# Fitting a helical minibinder to a phage tail assembly protein

This site on a phage tail assembly protein posed a mixed chemical problem. Its helices offered leucine, valine and methionine side chains, with acidic groups and backbone polar atoms close by. A binder had to cover the greasy surface without leaving those polar groups cut off from water and unpaired.

Target sequence: MNQAATETITLDTPIVRGDQAIAEVTLRKPTAGELRGVSLTDLLQMNVDALSTVLPRVTTPTLTKHDIGTMDPADLVQLGGVFAGFLLPKGTLPDASRAE

Starting minibinder: SSSADKLIKGLENYLEVIERAYERLAKEAKNGDDEKEEIKEFLEGTKSNLSELFEEVMKKKSFDEKSKKKIEKVFEKAMDVLQELEEKQ

Modelled complex:
């Protein structure tokens, strides 16, 4: 019904930093300013370079560009899918949201 | 099963977003040829990125046969949807 402002994802392959491991990542909906410098088209195409630029801005704990470029691709698909859902919520489609 | 379910959900969310993006671009494309070319580039790039990502996922993860069939089916549906959208251009 209402889209959540955040979503927490458990990684299948935790991201290791020294002696610590990141096993859960929380994404939040980006602001317009947080999309600066990144093509919306590239984000919608799941372009890894574009995701590596934006995901650090909206993840907790903060993922680095290196983390995103080296993480398990299945986990990246999960993160990318959730992030893409924030960009085009169902309520922004013409006629579809009004028909409901 | 958990890993496969998460992947499938991500792909399904992504496909839904792509379909919504296409519908918006297609409405604008009725206004000119330049916009139709942008849609073709969008669809072609999306197919390329998904194909590469699918190959990386399947090389790196071992899934049981039931999960593998489900993942392949969702990926095939995504490619079929993209192909159908491309043919409408």
């Amino acid at each position: 019904m209402n889209q959540a402002a955040t979503e927490t994802i458990t990684l299948d392959t935790p991201i290791v930093r020294g002696d610590q491991a990141i096993a859960e990542v929380t994404l939040r909906k980006p602001t317009a300013g947080e999309l600066r410098g990144v093509s919306l088209t590239d984000l919608l195409q799941m372009n890894v370079d574009a995701l590596s630029t934006v995901l650090p801005r909206v993840t907790t704990p903060t993922l680095t560009k290196h983390d995103i470029g080296t993480m398990d691709p299945a986990d990246l698909v999960q993160l990318g899918g959730v992030f893409a859902g924030f960009l085009l919520p169902k309520g922004t489609l013409p006629d579809a949201s009004r028909a409901e | 099963s958990s890993s496969a379910d998460k992947l499938i959900k991500g792909l399904e969310n992504y496909l839904e977003v792509i379909e919504r993006a296409y519908e918006r671009l297609a409405k604008e494309a009725k206004n000119g040829d330049d916009e139709k070319e942008e849609i073709k580039e969008f669809l072609e790039g999306t197919k390329s990125n998904l194909s590469e990502l699918f190959e990386e996922v399947m090389k790196k993860k071992s899934f049981d046969e039931k999960s593998k069939k489900k993942i392949e089916k969702v990926f095939e549906k995504a490619m079929d949807v993209l192909q159908e959208l491309e043919e409408k251009q």

All structures and binding changes here came from a model's predictions, not from measurement. The 89-residue binder met the target mainly through its first two helices. Each mutant was made from, and compared with, the best design so far, and all mutations were in the binder.

1. K6R with E23D was predicted to be helpful. In the first helix, R6 kept the lysine's salt bridge to target D12 but lost its contacts with T10 and Q78. Position 23 had no steady contact either way. These contacts did not explain the gain, but both mutations were carried forward.

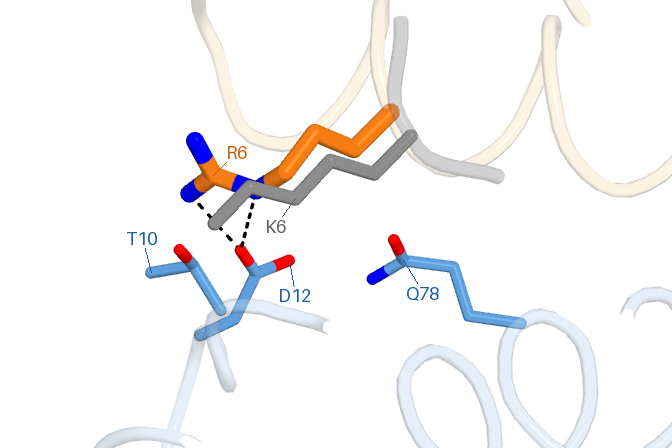
K6R near target T10, D12 and Q78, with the old side chain gray, the new one orange and target residues blue. Each close-up shows one of several predicted models, with close polar atoms joined by dashes; some don't hold up in repeat predictions, and the text doesn't count them.

2. Predicted affinity was much higher with L53Y and E56S. In the second helix, Y53 retained the leucine's packing against target M46 and V77, reached L76, and hydrogen-bonded to the M46 backbone. A nonpolar ring with a polar tip plausibly suited this mixed surface. S56, like the glutamate, lay against target P73. Both mutations were kept.

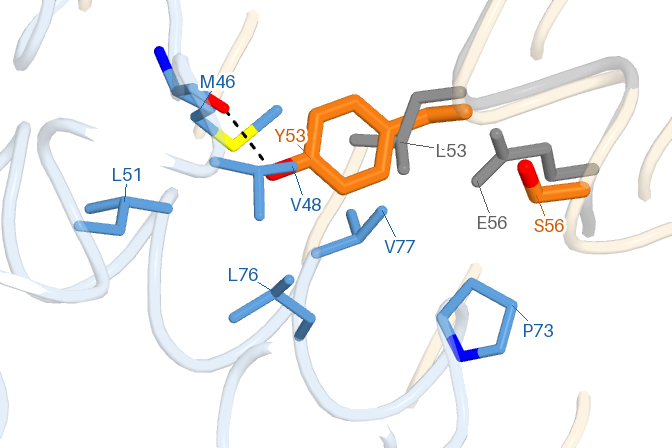
L53Y and E56S near target M46, P73, L76 and V77.

3. Y53E with S56M was computed to be strongly unfavorable. E53 touched only target V77, giving up M46, L76 and the hydrogen bond, while M56 still met P73. Placing a charge against a greasy patch was the likely cost.

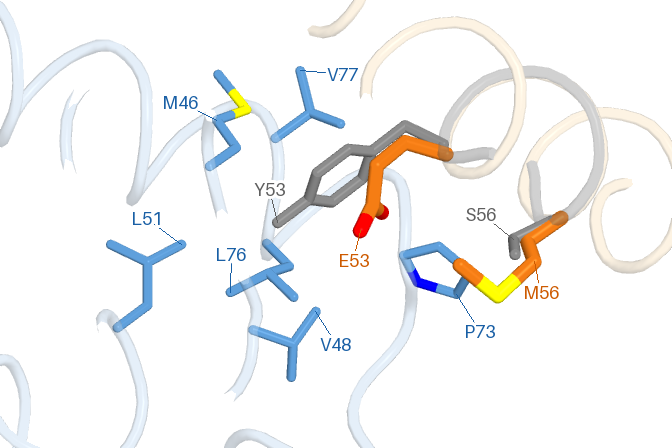
Y53E and S56M near target M46, P73, L76 and V77.

4. Y14F and E41K together were expected to hurt badly. Lacking the hydroxyl, F14 in the first helix lost the hydrogen bond to the target L44 backbone, although it packed against L44, Q45 and M46, and the binder shifted. Position 41 had only grazed target Q45, suggesting that the hydroxyl had helped hold the binder in place.

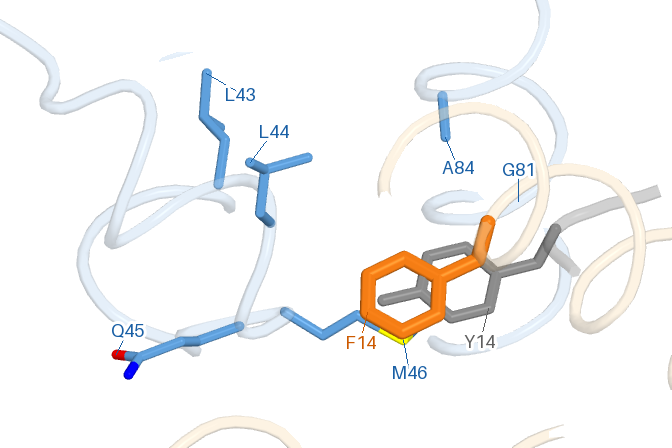
Y14F near target L44, Q45, M46 and G81.

5. L11F with Y53M gave a much lower predicted affinity. F11 met target V77 as the leucine had. M53 covered target M46 and V77 but missed L76 and the backbone hydrogen bond. Nonpolar packing alone seemed a poor substitute for tyrosine, though F11 may have shared the blame.

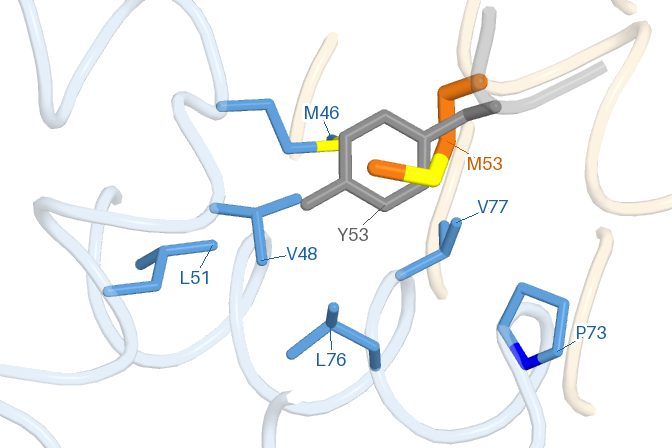
Y53M near target M46, L76 and V77.

6. S3P with Y53L was predicted to be very harmful. Near the binder's N terminus, P3 replaced a hydrogen bond to target D12 with simple packing. Restoring L53 gave up target L76 and the bond to M46, the same losses seen with methionine, which again pointed to the tyrosine.

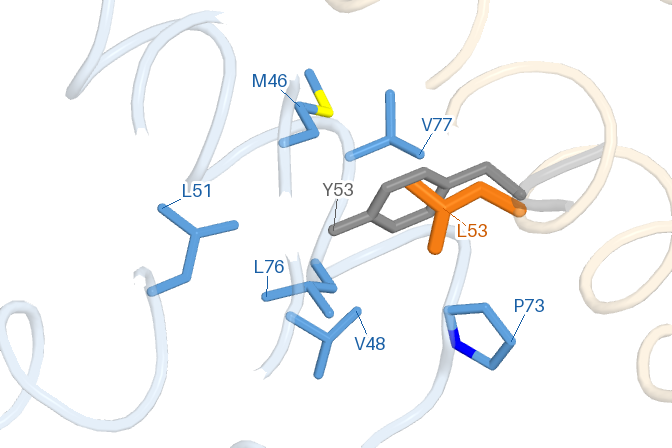
Y53L near target M46, L76 and V77.

7. G10A with L11I was computed to be favorable. Where glycine had made no steady contact, the A10 methyl rested against target V77 and Q78, while I11 drew back from V77. Alanine may have filled a small gap and steadied the first helix, though its effect was not isolated. This became the best design so far.

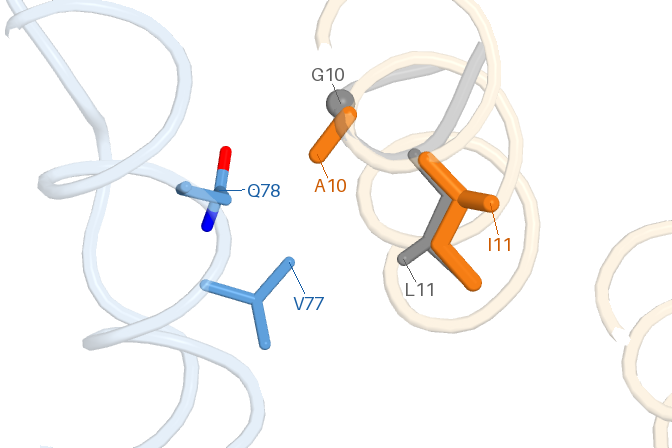
G10A and L11I near target V77 and Q78.

8. Predicted affinity fell with V17T and T46A. In the first helix, T17 kept the valine's contacts with target A84 and L88 but lost G85. In the second, position 46 only brushed target Q45 before and after. This mutant alone could not show which mutation was responsible.

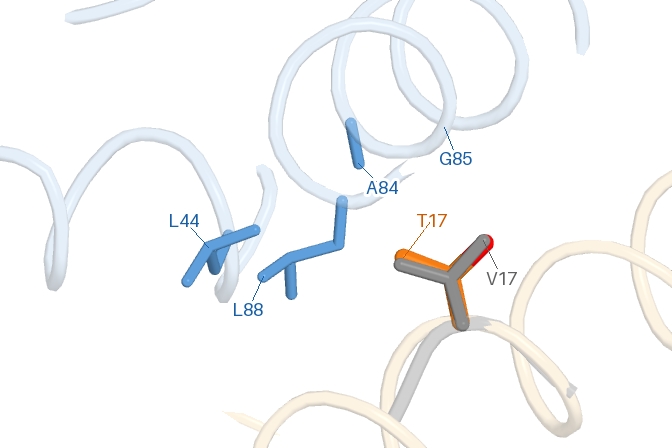
V17T near target A84, G85 and L88.

9. V17T with R20V was predicted to be harmless. T17 again lost target G85. V20, further along the same helix, gave up the arginine's hydrogen bond to the target L88 backbone and its packing against K90. Those contacts appeared dispensable, but with no gain the mutant was set aside.

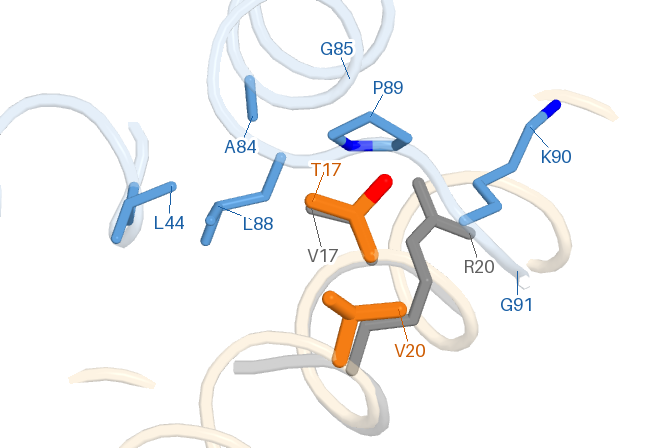
V17T and R20V near target A84, G85, L88 and K90.

10. S3P with V17T left predicted affinity about the same, and neither was kept. P3 again lost the hydrogen bond to target D12, while T17, similar in shape to valine, still met A84 and L88. Their apparent tolerance made Y53L the likelier cause in mutant 6, and T46A in mutant 8.

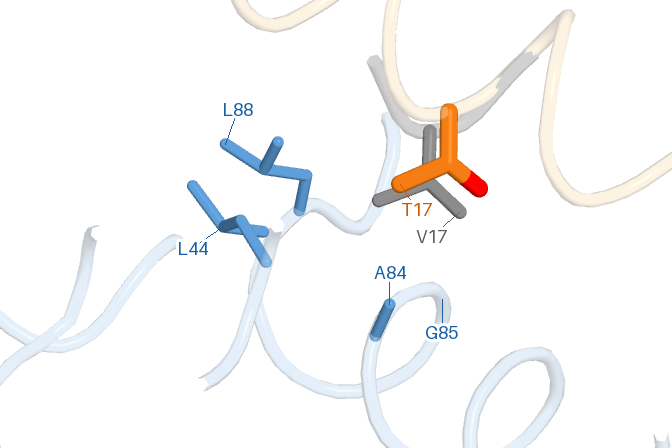
V17T beside target L44, A84, G85 and L88.

11. N49L with L50E was expected to hurt severely. The model could not place this mutant reliably, so its contacts were unknown. In the second helix, N49 had hydrogen-bonded to the target Q45 backbone, which a leucine side chain cannot do. L50 had grazed target M46, and a charge there might also have disturbed the binder's own packing.

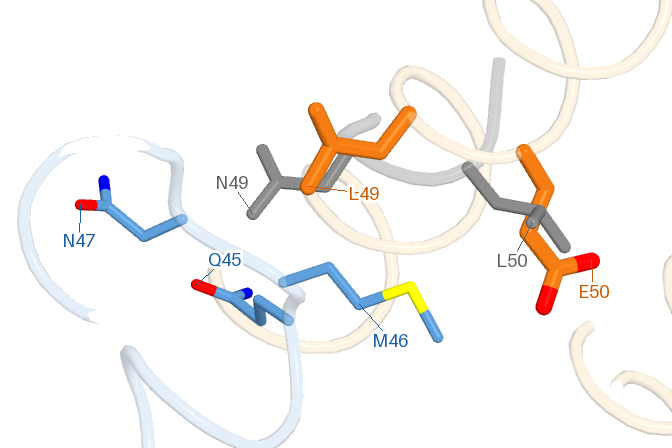
N49L and L50E near target Q45, M46 and N47.

12. R24Q with F42I was computed to be unfavorable. Q24 lost only a faint contact with target L88. In the second helix, I42 kept its backbone hydrogen bond to target Q45 but packed against T41 instead of L44 and Q45. The branched side chain probably covered that surface less well than the flat ring.

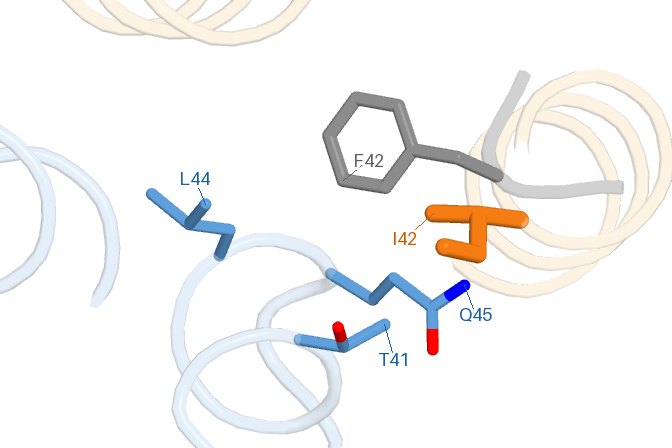
F42I near target T41, L44 and Q45.

13. N49Q and S56F lowered predicted affinity. Although still an amide, the longer Q49 lost the hydrogen bond to the target Q45 backbone, suggesting that reach mattered. F56 stayed against target P73, but nearby binder K61 lost its salt bridge to target D12. Either mutation could have contributed.

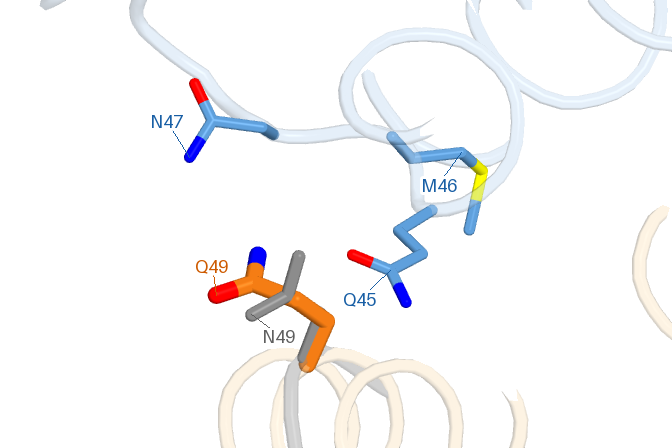
N49Q near target Q45, M46 and N47.

14. A21K with T46D was predicted to be highly harmful. No trustworthy binding arrangement emerged. Binder A21 had lightly touched target L88, and binder T46 had lightly touched target Q45. One possible reading was that these close positions left little room for charged groups and the water around them.

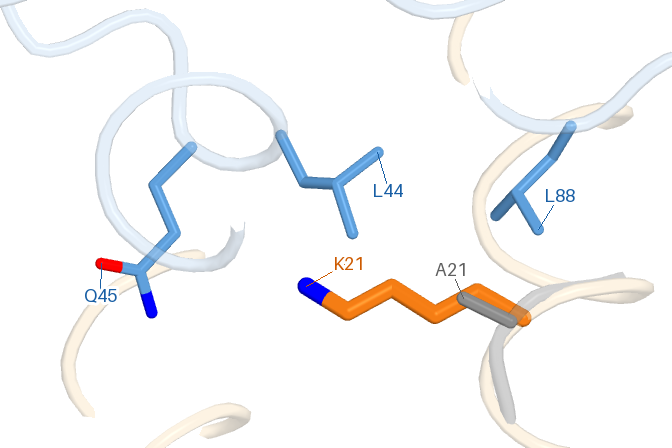
A21K, laid onto the earlier design's pose, near target L44, Q45 and L88.

15. N13G with E44G made little difference to predicted affinity. Neither position, one in each helix, had steady target contacts before or after, which probably explained the tolerance. The best design so far stayed unchanged.

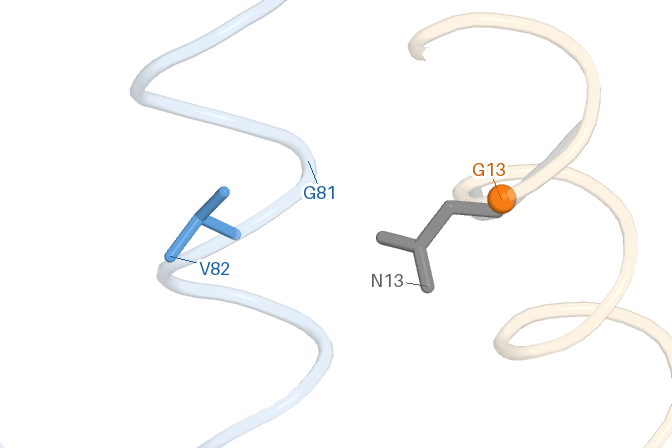
N13G near target G81 and V82.

16. V17G with V57I was expected to hurt. G17 lost the packing against target A84 and G85 and only skimmed L88, whereas I57 met target P73 and A74 just as valine had. Since threonine had been tolerated at 17, the missing bulk was the likelier problem.

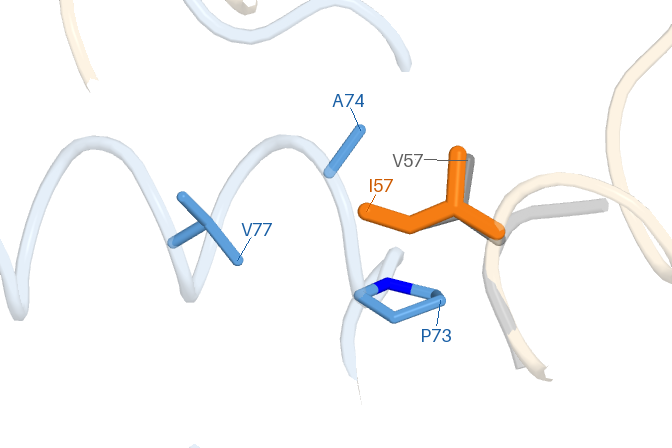
V57I near target P73, A74 and V77.

17. R20I with F42N was computed to be strongly unfavorable. I20 packed against target L88 but lost the hydrogen bond, a loss tolerated with V20. N42, like I42, kept its backbone bond but traded packing against target L44 and Q45 for T41. This again implicated the missing ring, without isolating it.

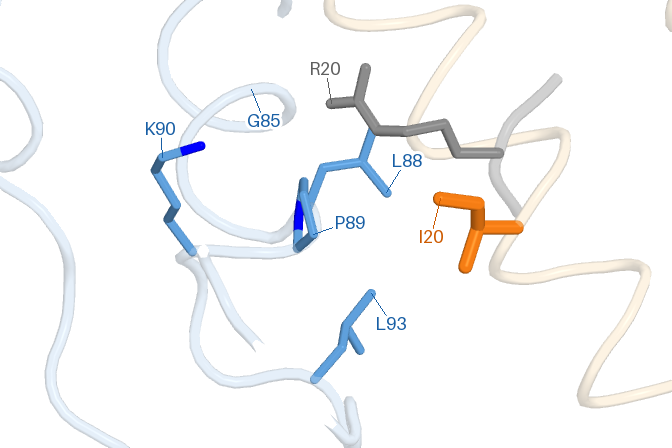
R20I near target L88, P89 and K90.

The best design overall was mutant 7, which carried K6R, G10A, L11I, E23D, L53Y and E56S. Its interface was modelled with confidence, and its predicted affinity was far higher than that of the starting design.

Final design: SSSADRLIKAIENYLEVIERAYDRLAKEAKNGDDEKEEIKEFLEGTKSNLSEYFESVMKKKSFDEKSKKKIEKVFEKAMDVLQELEEKQ

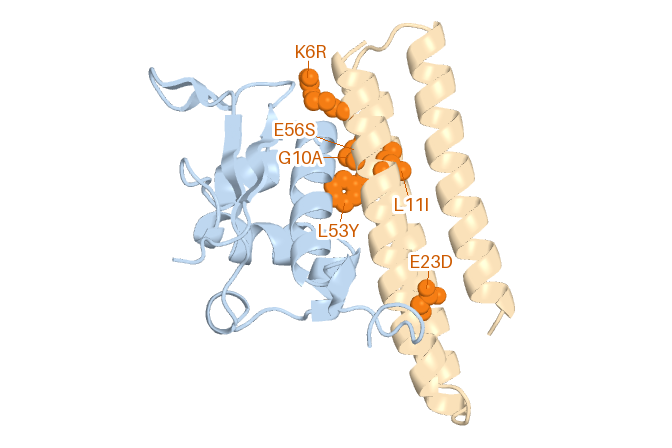
The final complex, with the target pale blue, the binder pale orange and side chains that differ from the start as orange spheres.

For this target, the predictions favored nonpolar packing combined with hydrogen bonds to the backbone of target L44, Q45 and M46. The clearest preference was for tyrosine at binder 53, covering target M46, L76 and V77. Binder Y14 and N49 supplied the other two side-chain bonds to that stretch, and F42 laid a ring against target L44 and Q45. Around them, the predictions favored alanine at binder 10 and a valine-sized side chain at 17. Binder V57 covered target P73 and A74, while R6 and K61 paired with target D12, and K61 also with D72. Binder positions 3, 13, 20 and 44 seemed more forgiving.

Because mutations came in pairs, individual assignments remained inferences. With that caution, the predictions argued against replacing either tyrosine or the ring at 42, altering the amide at 49, shrinking 17 to glycine, or putting charges at binder 21, 46, 50 or 53.